# Mutational analysis of a nanobody designed against LSm3

The target is U6 snRNA-associated Sm-like protein LSm3 from Saccharomycetales.

Target sequence: MSTIQAEQQQDQQPLDLIRFQLDEYVLVKLRGARELKGKLQGYDSHCNMVLSDAEETIYTSNEDDDSENTSEEPIVKKTAMVFVRGDSVILISPIQ

Starting nanobody, numbered sequentially along the chain: QVQLVESGGGLVQAGGSLRLSCAASERLTGFLYHGWFRQAPGKEREFVAAISITGKSTDYADSVKGRFTISRDNNKNTISLQMNSLKPEDTAVYYCAAADDGLFRSTEEEYDHWGQGTQVTVSS

Predicted complex (target, then binder):
């Protein structure tokens, strides 16, 4: 019913995209070739976030274009809880 | 103005149960989480329990874990606190609270809206 749908969609705010990810695992890409996977516990109007059961992956950049067959293992850090400053966030996406 | 109204308080014997209810004037899904706090005479208000907007995540103070259960009913627009195995030290005024957003659910200062409170008295 299109009329009912229009009323149900009336208040789509930017934070609605983050709200539905509360209590779910999210991938957060950060500045500096870093990313976090963790359960979204909370956030505020500045997109600061708290993640629990978090895993930070820090990709060591090999800017050498002919870094041929060398696999550089990223640094992985596990943290029970982490605070993320909103100004460090490039994007947020769901994890399955 | 958001209004929260608690009900269900009263006098109960130790070992008994009570169910508190909190009616909200706005949709529950307008708030990132809800909580219950309590304040005994002469003491600071303390965290009791919180539940997320999705209902999938709950937090409890250690002193009530295993005895109290927070729940939400979006259809009735209510947050409830089931209190079992009550002890005299549970005697307090219980406050319902709601947060528009926030980072930490057990932190009183994160909550934007508060009810007037309902008295719970547990006698020996």
């Amino acid at each position: 019913m299109s009329t009912i749908q229009a009323e149900q969609q009336q208040d789509q705010q930017p934070l609605d995209l983050i709200r539905f990810q509360l209590d779910e695992y999210v991938l957060v890409k950060l500045r500096g070739a870093r990313e976090l996977k963790g359960k979204l516990q909370g956030y505020d109007s500045h997109c600061n976030m708290v993640l629990s059961d978090a895993e930070e992956t820090i990709y060591t950049s090999n800017e050498d274009d002919d870094s041929e067959n060398t696999s550089e293992e990223p640094i992985v850090k596990k943290t029970a809880m982490v605070f993320v400053r909103g100004d460090s966030v490039i994007l947020i996406s769901p994890i399955q | 103005q958001v209004q929260l109204v608690e009900s269900g308080g009263g006098l109960v014997q130790a070992g008994g149960s009570l169910r508190l209810s909190c009616a909200a004037s706005e949709r529950l899904t307008g708030f990132l989480y809800h909580g219950w706090f309590r304040q005994a005479p002469g003491k600071e208000r303390e965290f009791v329990a919180a539940i997320s907007i999705t209902g999938k995540s709950t937090d409890y103070a250690d002193s009530v874990k295993g005895r109290f259960t927070i729940s939400r009913d979006n259809n009735k627009n209510t947050i409830s606190l089931q209190m079992n195995s009550l002890k005299p030290e549970d005697t307090a005024v219980y406050y319902c609270a709601a947060a528009d957003d926030g980072l930490f659910r057990s932190t009183e200062e994160e909550y934007d809206h508060w009810g007037q409170g309902t008295q719970v008295t547990v006698s020996s």

All structures and effects on binding are computational predictions, not measurements.

(1) Binder glycine 102, in CDR3, is mutated to isoleucine. The glycine forms a backbone-to-backbone hydrogen bond with target Tyr43. The mutant is predicted to bind more loosely, and the starting design remains the current lead. Ile102 keeps the hydrogen bond, but contacts shift elsewhere. Binder Arg105 loses its salt bridge to target Asp23 and trades the backbone of target Gln41 for its side chain, while binder Ile53 leaves target Arg19. New contacts from binder Tyr33 and Phe104, to target Gln41 and Phe83 respectively, apparently do not compensate. A branched side chain may be hard to accommodate where the two backbones meet.

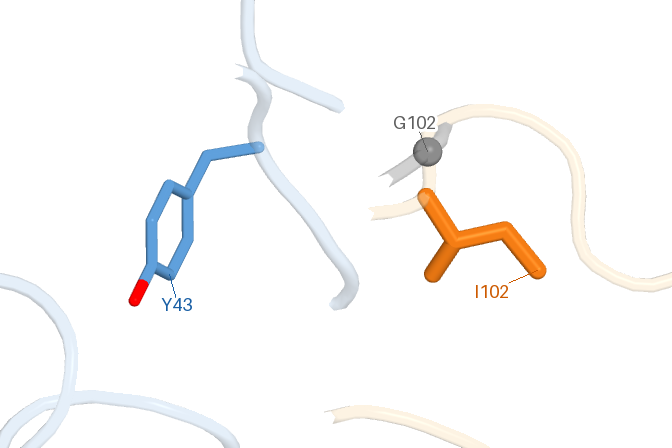
Glycine 102 to isoleucine beside target Tyr43, with the old residue in gray, the new one in orange and target residues in blue. Each close-up shows one of several predicted models, with close polar atoms joined by dashes; the description keeps to bonds found in a majority of the models.

(2) Binder isoleucine 53 is mutated to tryptophan and phenylalanine 104 to tyrosine. Ile53, in CDR2, rests against target Arg19 and Leu22, and Phe104 against target Val50. This mutant surpasses the current lead in predicted affinity, and both mutations are carried forward. Trp53 retains the isoleucine's contacts, reaches target Phe20 and hydrogen-bonds to the Arg19 backbone, whereas Tyr104 simply stays on Val50. The broad indole ring, with its NH donor, plausibly suits this helical patch, although the two mutations are not tested separately.

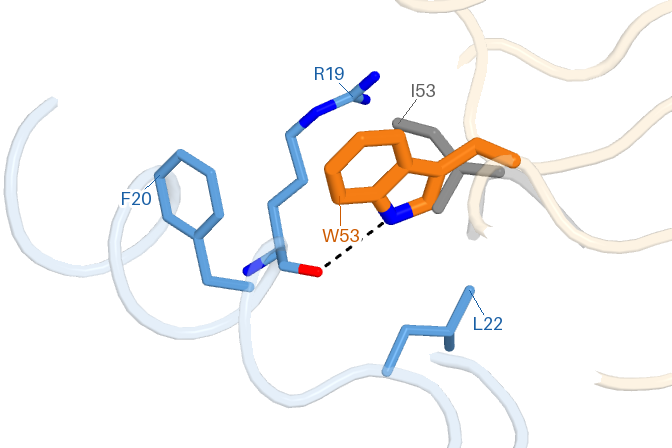
Isoleucine 53 to tryptophan, with target Arg19, Phe20 and Leu22.

(3) Binder phenylalanine 31 is mutated to tyrosine, serine 57 to aspartate and glycine 102 to phenylalanine. In the current lead, Phe31 grazes target Arg19, Ser57 hydrogen-bonds to target Asp23, and Gly102 pairs with the backbone of target Tyr43. The predicted change in binding is a large decrease, and the mutations are discarded. The mutant cannot be placed reliably on the target, so its contacts are unknown. Asp57 may repel Asp23, and bulk at position 102 may be unwelcome, as mutant 1 suggests.

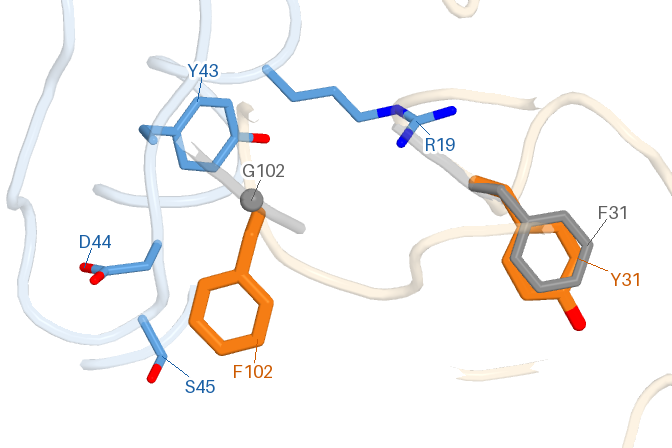
Glycine 102 to phenylalanine and phenylalanine 31 to tyrosine, overlaid on the current lead's pose, with target Arg19, Tyr43, Asp44 and Ser45.

(4) Binder threonine 29 is mutated to glutamate, serine 52 to arginine and arginine 105 to serine. The Thr29 backbone hydrogen-bonds to target Arg19, and Ser52 to target Asp23. Arg105 forms a salt bridge with Asp23 and a hydrogen bond to the backbone of target Gln41. Modelled binding deteriorates sharply relative to the current lead, which is retained. No dependable arrangement of the complex emerges. Two partners of Asp23 are replaced at once, so disruption of that polar cluster is a reasonable inference, though no single mutation can be blamed.

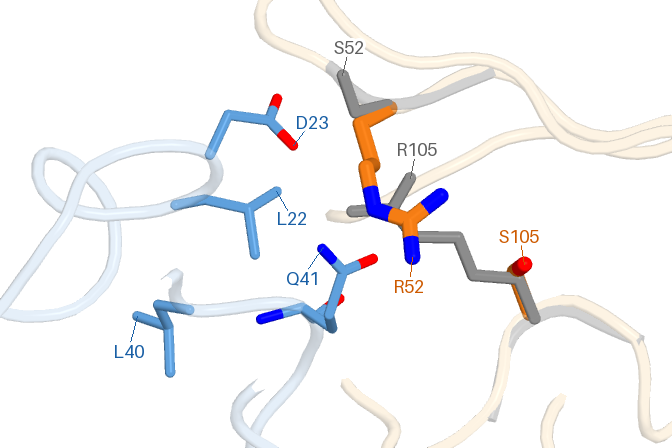
Serine 52 to arginine and arginine 105 to serine, overlaid on the current lead's pose, with target Leu22, Asp23, Leu40 and Gln41.

(5) Binder threonine 29, in CDR1, is mutated to aspartate. The threonine engages target Arg19 through a backbone hydrogen bond. The mutation amounts to a predicted gain for binding and joins Trp53 and Tyr104 in the current lead. Asp29 makes the same hydrogen bond, so the contacts alone do not explain the gain. A short acidic side chain near the positive Arg19 may add electrostatic attraction without forming a salt bridge.

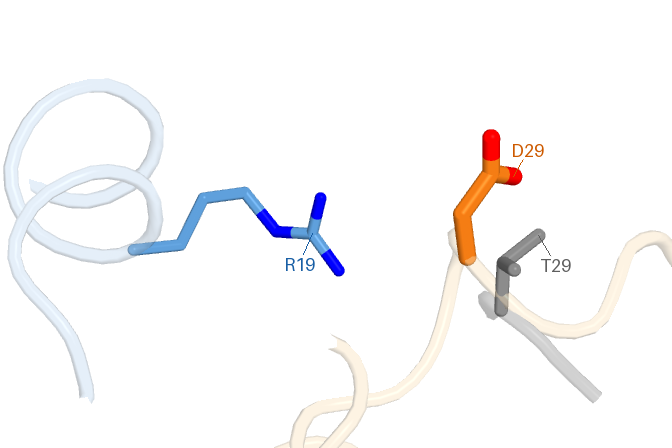
Threonine 29 to aspartate, with target Arg19.

(6) Binder tryptophan 53 is mutated to lysine and serine 57 to asparagine. Trp53 covers target Arg19, Phe20 and Leu22, and Ser57 hydrogen-bonds to target Asp23. The resulting sequence is predicted to bind far more loosely and is not kept. Lys53 gives up the tryptophan's contacts and puts a positive charge close to Arg19. Binder Asp29 also loses its bond to Arg19, and binder Arg105 its salt bridge to Asp23. Asn57 still bonds to Asp23 and adds a bond to target Lys39, which makes lost packing and charge repulsion at position 53 the likelier cause.

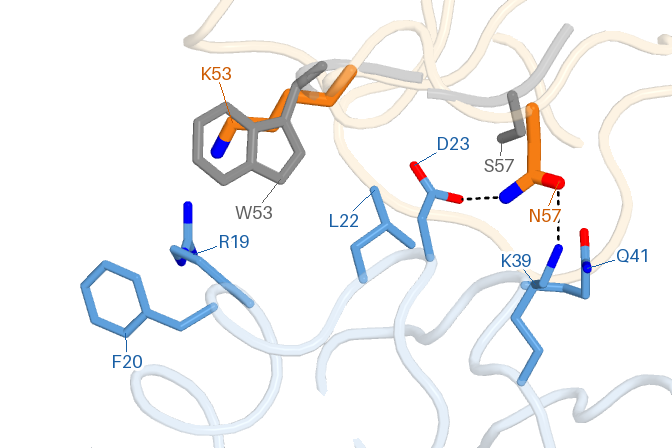
Tryptophan 53 to lysine and serine 57 to asparagine, with target Arg19, Phe20, Leu22, Asp23, Lys39 and Gln41.

(7) Binder phenylalanine 31 is mutated to tyrosine, leucine 32 to proline and arginine 105 to tyrosine. In the current lead, the Phe31 backbone hydrogen-bonds to target Arg19, Leu32 lies against target Leu22 and Tyr43, and Arg105 links target Asp23 and Gln41. The mutant loses to the current lead on predicted affinity and is set aside. Tyr31 only brushes Arg19, and Pro32 keeps Tyr43 but exchanges Leu22 for Arg19. Tyr105 has no salt bridge and scarcely reaches Gln41, although binder Tyr33 now bonds to the Gln41 backbone. The missing charge pair may contribute, as may the constraint that proline places on CDR1.

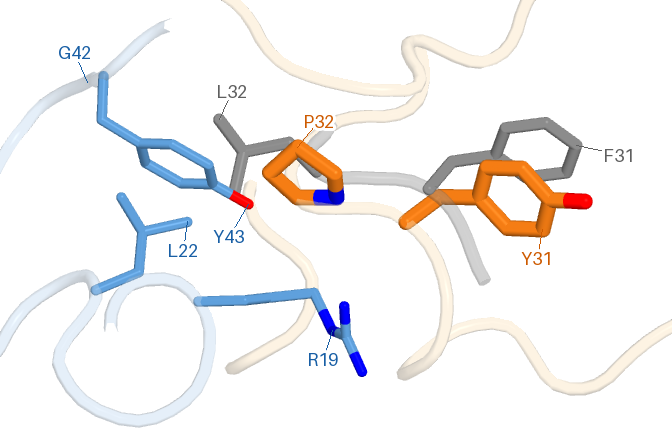
Leucine 32 to proline and phenylalanine 31 to tyrosine, with target Arg19, Leu22, Gly42 and Tyr43.

(8) Binder serine 57 is mutated to asparagine, leucine 103 to threonine and arginine 105 to serine. Ser57 and Arg105 both engage target Asp23, while Leu103 nestles among the target's strand residues Tyr43, Asn48, Met49, Val50 and Phe83. Computed binding shows a large decrease, and the current lead stands. The mutant's position on the target is too uncertain to assign contacts. Threonine is shorter and more polar than leucine and probably fills this largely hydrophobic site poorly, while serine cannot replace the charge of Arg105.

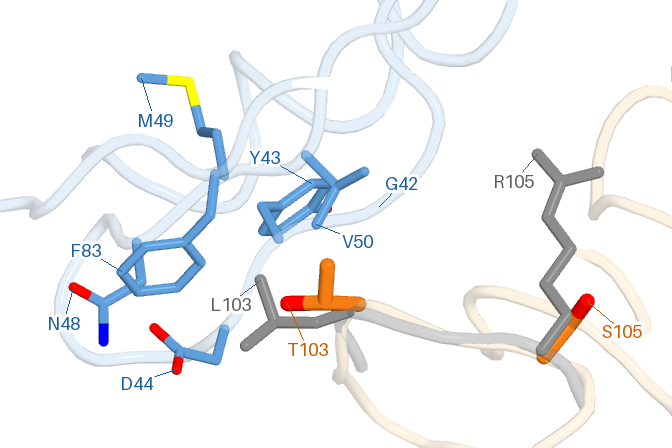
Leucine 103 to threonine and arginine 105 to serine, overlaid on the current lead's pose, with target residues including Tyr43, Asn48, Met49, Val50 and Phe83.

(9) Binder glycine 30, in CDR1, is mutated to asparagine. The glycine has only marginal contact with target Arg19. Predicted binding holds roughly steady, and the current lead keeps its glycine. Asn30 is just as peripheral to Arg19, which suggests that a side chain here finds little to engage or obstruct.

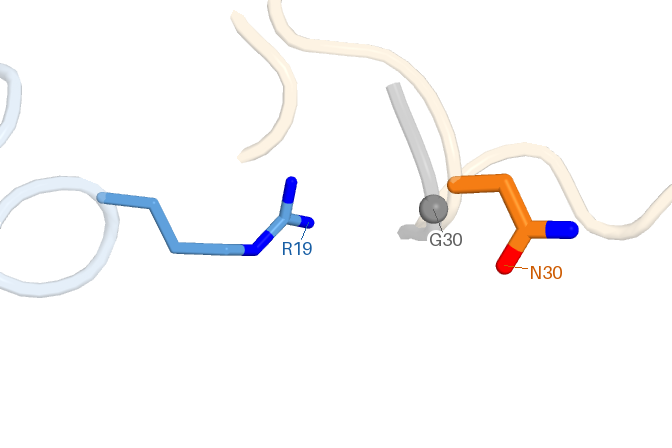
Glycine 30 to asparagine, with target Arg19.

(10) Binder leucine 103 is mutated to serine and tyrosine 104 back to phenylalanine. Leu103 occupies the site around target Tyr43, Met49 and Phe83, and both residues touch target Val50. The pair represents a large predicted loss for binding and is dropped. No trustworthy bound geometry is obtained. Because phenylalanine at 104 already contacts Val50 in the starting design, suspicion falls mainly on Ser103, whose small polar side chain would leave the hydrophobic site uncovered.

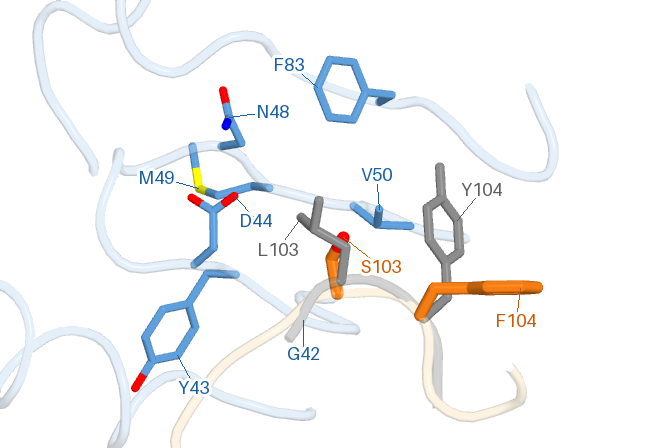
Leucine 103 to serine and tyrosine 104 to phenylalanine, overlaid on the current lead's pose, with target residues including Tyr43, Met49, Val50 and Phe83.

(11) Binder aspartate 29 is mutated to asparagine and lysine 56 to glycine. The Asp29 backbone bonds to target Arg19, while Lys56 lies along target Asp23 and forms a salt bridge with target Glu24. This sequence is expected to bind much more loosely than the current lead and is not adopted. Asn29 preserves the backbone bond, but Gly56 loses the salt bridge and hardly meets Asp23. Each mutation removes a charge complementary to the nearby target surface, so both may contribute.

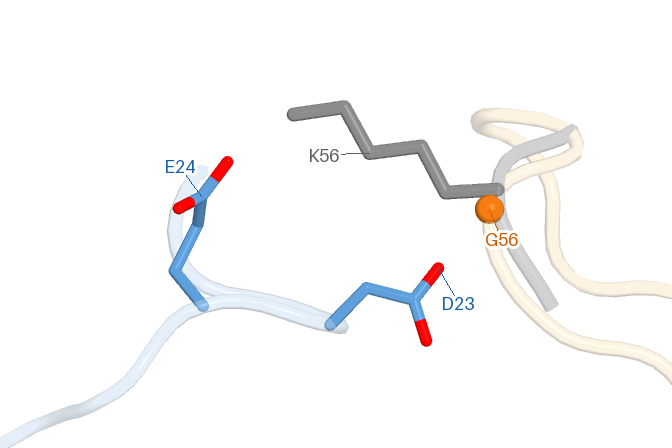
Lysine 56 to glycine, with target Asp23 and Glu24.

(12) Binder aspartate 101, in CDR3, is mutated to glutamate. The aspartate sits against target Asp44 and hydrogen-bonds to the backbone of target Ser45. The mutant roughly ties with the current lead on predicted affinity, and the lead is unchanged. Glu101 keeps both interactions and also packs against Ser45. The carboxylate seems to serve about equally well on either length of side chain.

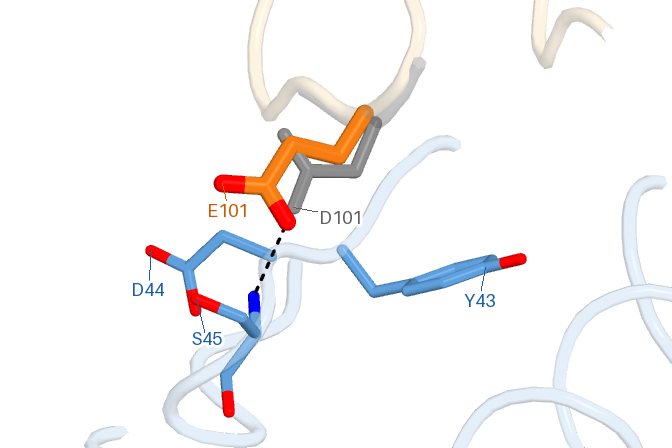
Aspartate 101 to glutamate, with target Tyr43, Asp44 and Ser45.

(13) Binder leucine 32 is mutated to methionine, serine 57 to glutamate and aspartate 101 to isoleucine. Leu32 contacts target Leu22 and Tyr43, Ser57 bonds to target Asp23, and Asp101 bonds to the backbone of target Ser45. Modelled binding deteriorates greatly, and none of the mutations is kept. The complex is too poorly defined to show why. Glu57 would bring an acid next to Asp23, as in mutant 3, and the isoleucine side chain cannot hydrogen-bond to Ser45.

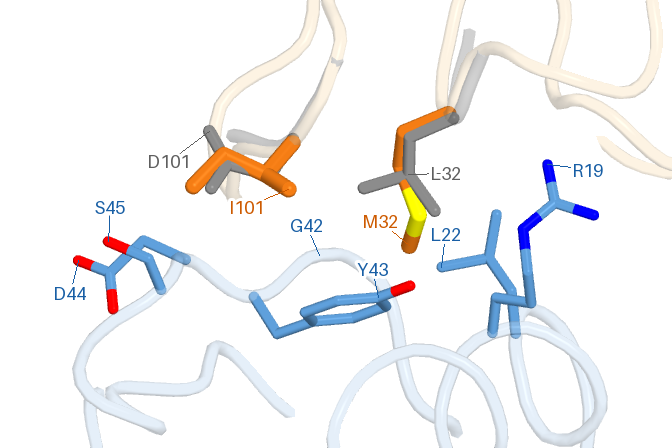
Aspartate 101 to isoleucine and leucine 32 to methionine, overlaid on the current lead's pose, with target residues including Leu22, Tyr43, Asp44 and Ser45.

(14) Binder tryptophan 53 is mutated to serine. The tryptophan spans target Arg19, Phe20 and Leu22 and bonds to the Arg19 backbone. The mutation registers as a predicted loss for binding, so Trp53 stays. Ser53 makes only glancing contact with Leu22. Binder Thr54 now packs against that leucine, but binder Asp29 loses its bond to Arg19. This single mutation supports the inference from mutants 2 and 6 that the patch favors a large aromatic side chain.

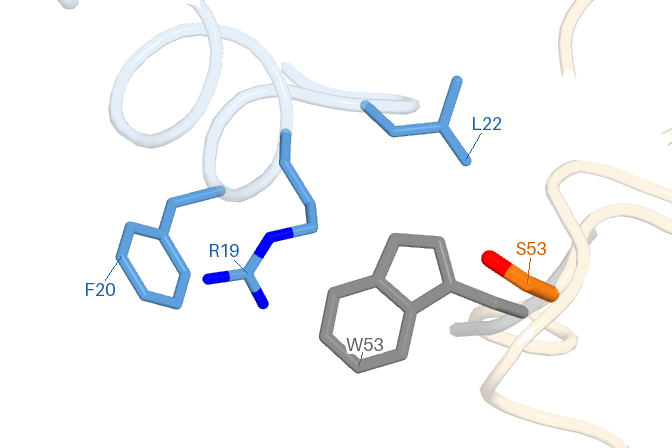
Tryptophan 53 to serine, with target Arg19, Phe20 and Leu22.

(15) Binder glycine 30, which lies at the fringe of target Arg19, is mutated to glutamate. The mutation is essentially neutral for predicted binding and is not carried forward. Glu30 only skims Arg19, as asparagine does in mutant 9. Adding negative charge somewhere near this arginine is apparently not enough by itself.

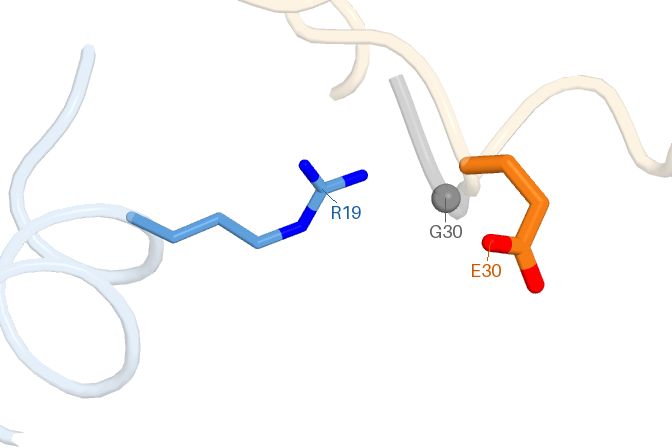
Glycine 30 to glutamate, with target Arg19.

(16) Binder tyrosine 33 is mutated to phenylalanine, histidine 34 to asparagine and aspartate 101 to glutamate. Neither CDR1 residue has a persistent target contact in the current lead, while Asp101 engages target Asp44 and Ser45. The sequence is predicted to bind more tightly and becomes the current lead. Phe33 and Asn34 likewise make no lasting contact, and Glu101 behaves as in mutant 12, so the contacts do not explain the gain. Since Glu101 alone makes little difference, one or both CDR1 mutations probably contribute, perhaps by adjusting how the binding loops are supported.

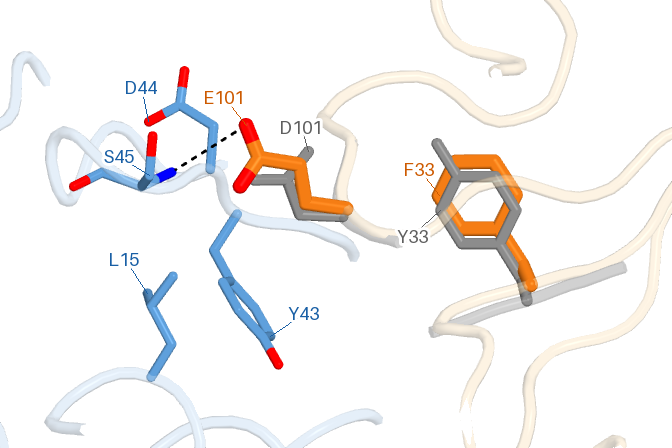
Aspartate 101 to glutamate and tyrosine 33 to phenylalanine, with target Leu15, Tyr43, Asp44 and Ser45.

The best design overall is mutant 16, which differs from the starting nanobody at Asp29, Phe33, Asn34, Trp53, Glu101 and Tyr104. Its predicted binding is far better than that of the start, and its interface is modelled with moderate confidence.

Final sequence: QVQLVESGGGLVQAGGSLRLSCAASERLDGFLFNGWFRQAPGKEREFVAAISWTGKSTDYADSVKGRFTISRDNNKNTISLQMNSLKPEDTAVYYCAAADEGLYRSTEEEYDHWGQGTQVTVSS

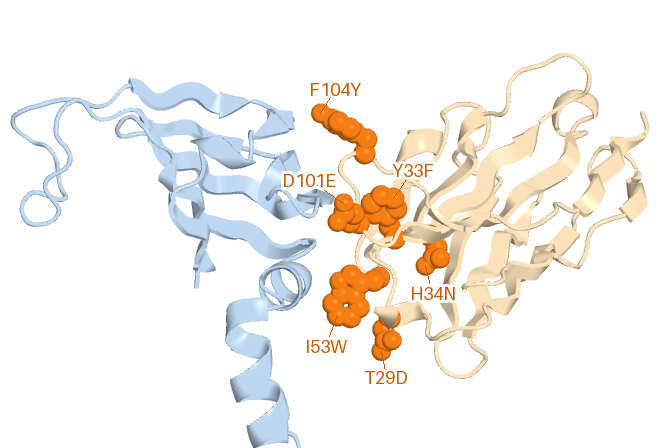
The final complex, with the target in pale blue, the binder in pale orange and the side chains that differ from the start as orange spheres.

The predictions favor a binder that covers two largely hydrophobic patches on LSm3. At target Arg19, Phe20 and Leu22, they prefer tryptophan at binder position 53 to a small or positive residue, with binder Leu32 bridging to target Tyr43. On the target strands around Tyr43, Val50 and Phe83, they favor leucine at binder position 103 beside an aromatic residue at 104. Small polar residues at 103 appear unfavorable, although they are tested only alongside other mutations. Binder position 102, which pairs with the target backbone, fares better as glycine than with a bulky side chain.

Around these patches, the predictions favor complementary polar groups. Target Asp23 and Glu24 are met by the hydroxyls of binder Ser52, Thr54 and Ser57 and the positive charges of Lys56 and Arg105. The combined mutants argue against removing those charges or placing an acid at 57. Aspartate is favored at binder position 29, near target Arg19, and either aspartate or glutamate serves at 101, against the backbone of target Ser45. Binder position 30 tolerates both substitutions tried, while Phe33 and Asn34 are favored in combination with Glu101, for reasons the contacts leave open.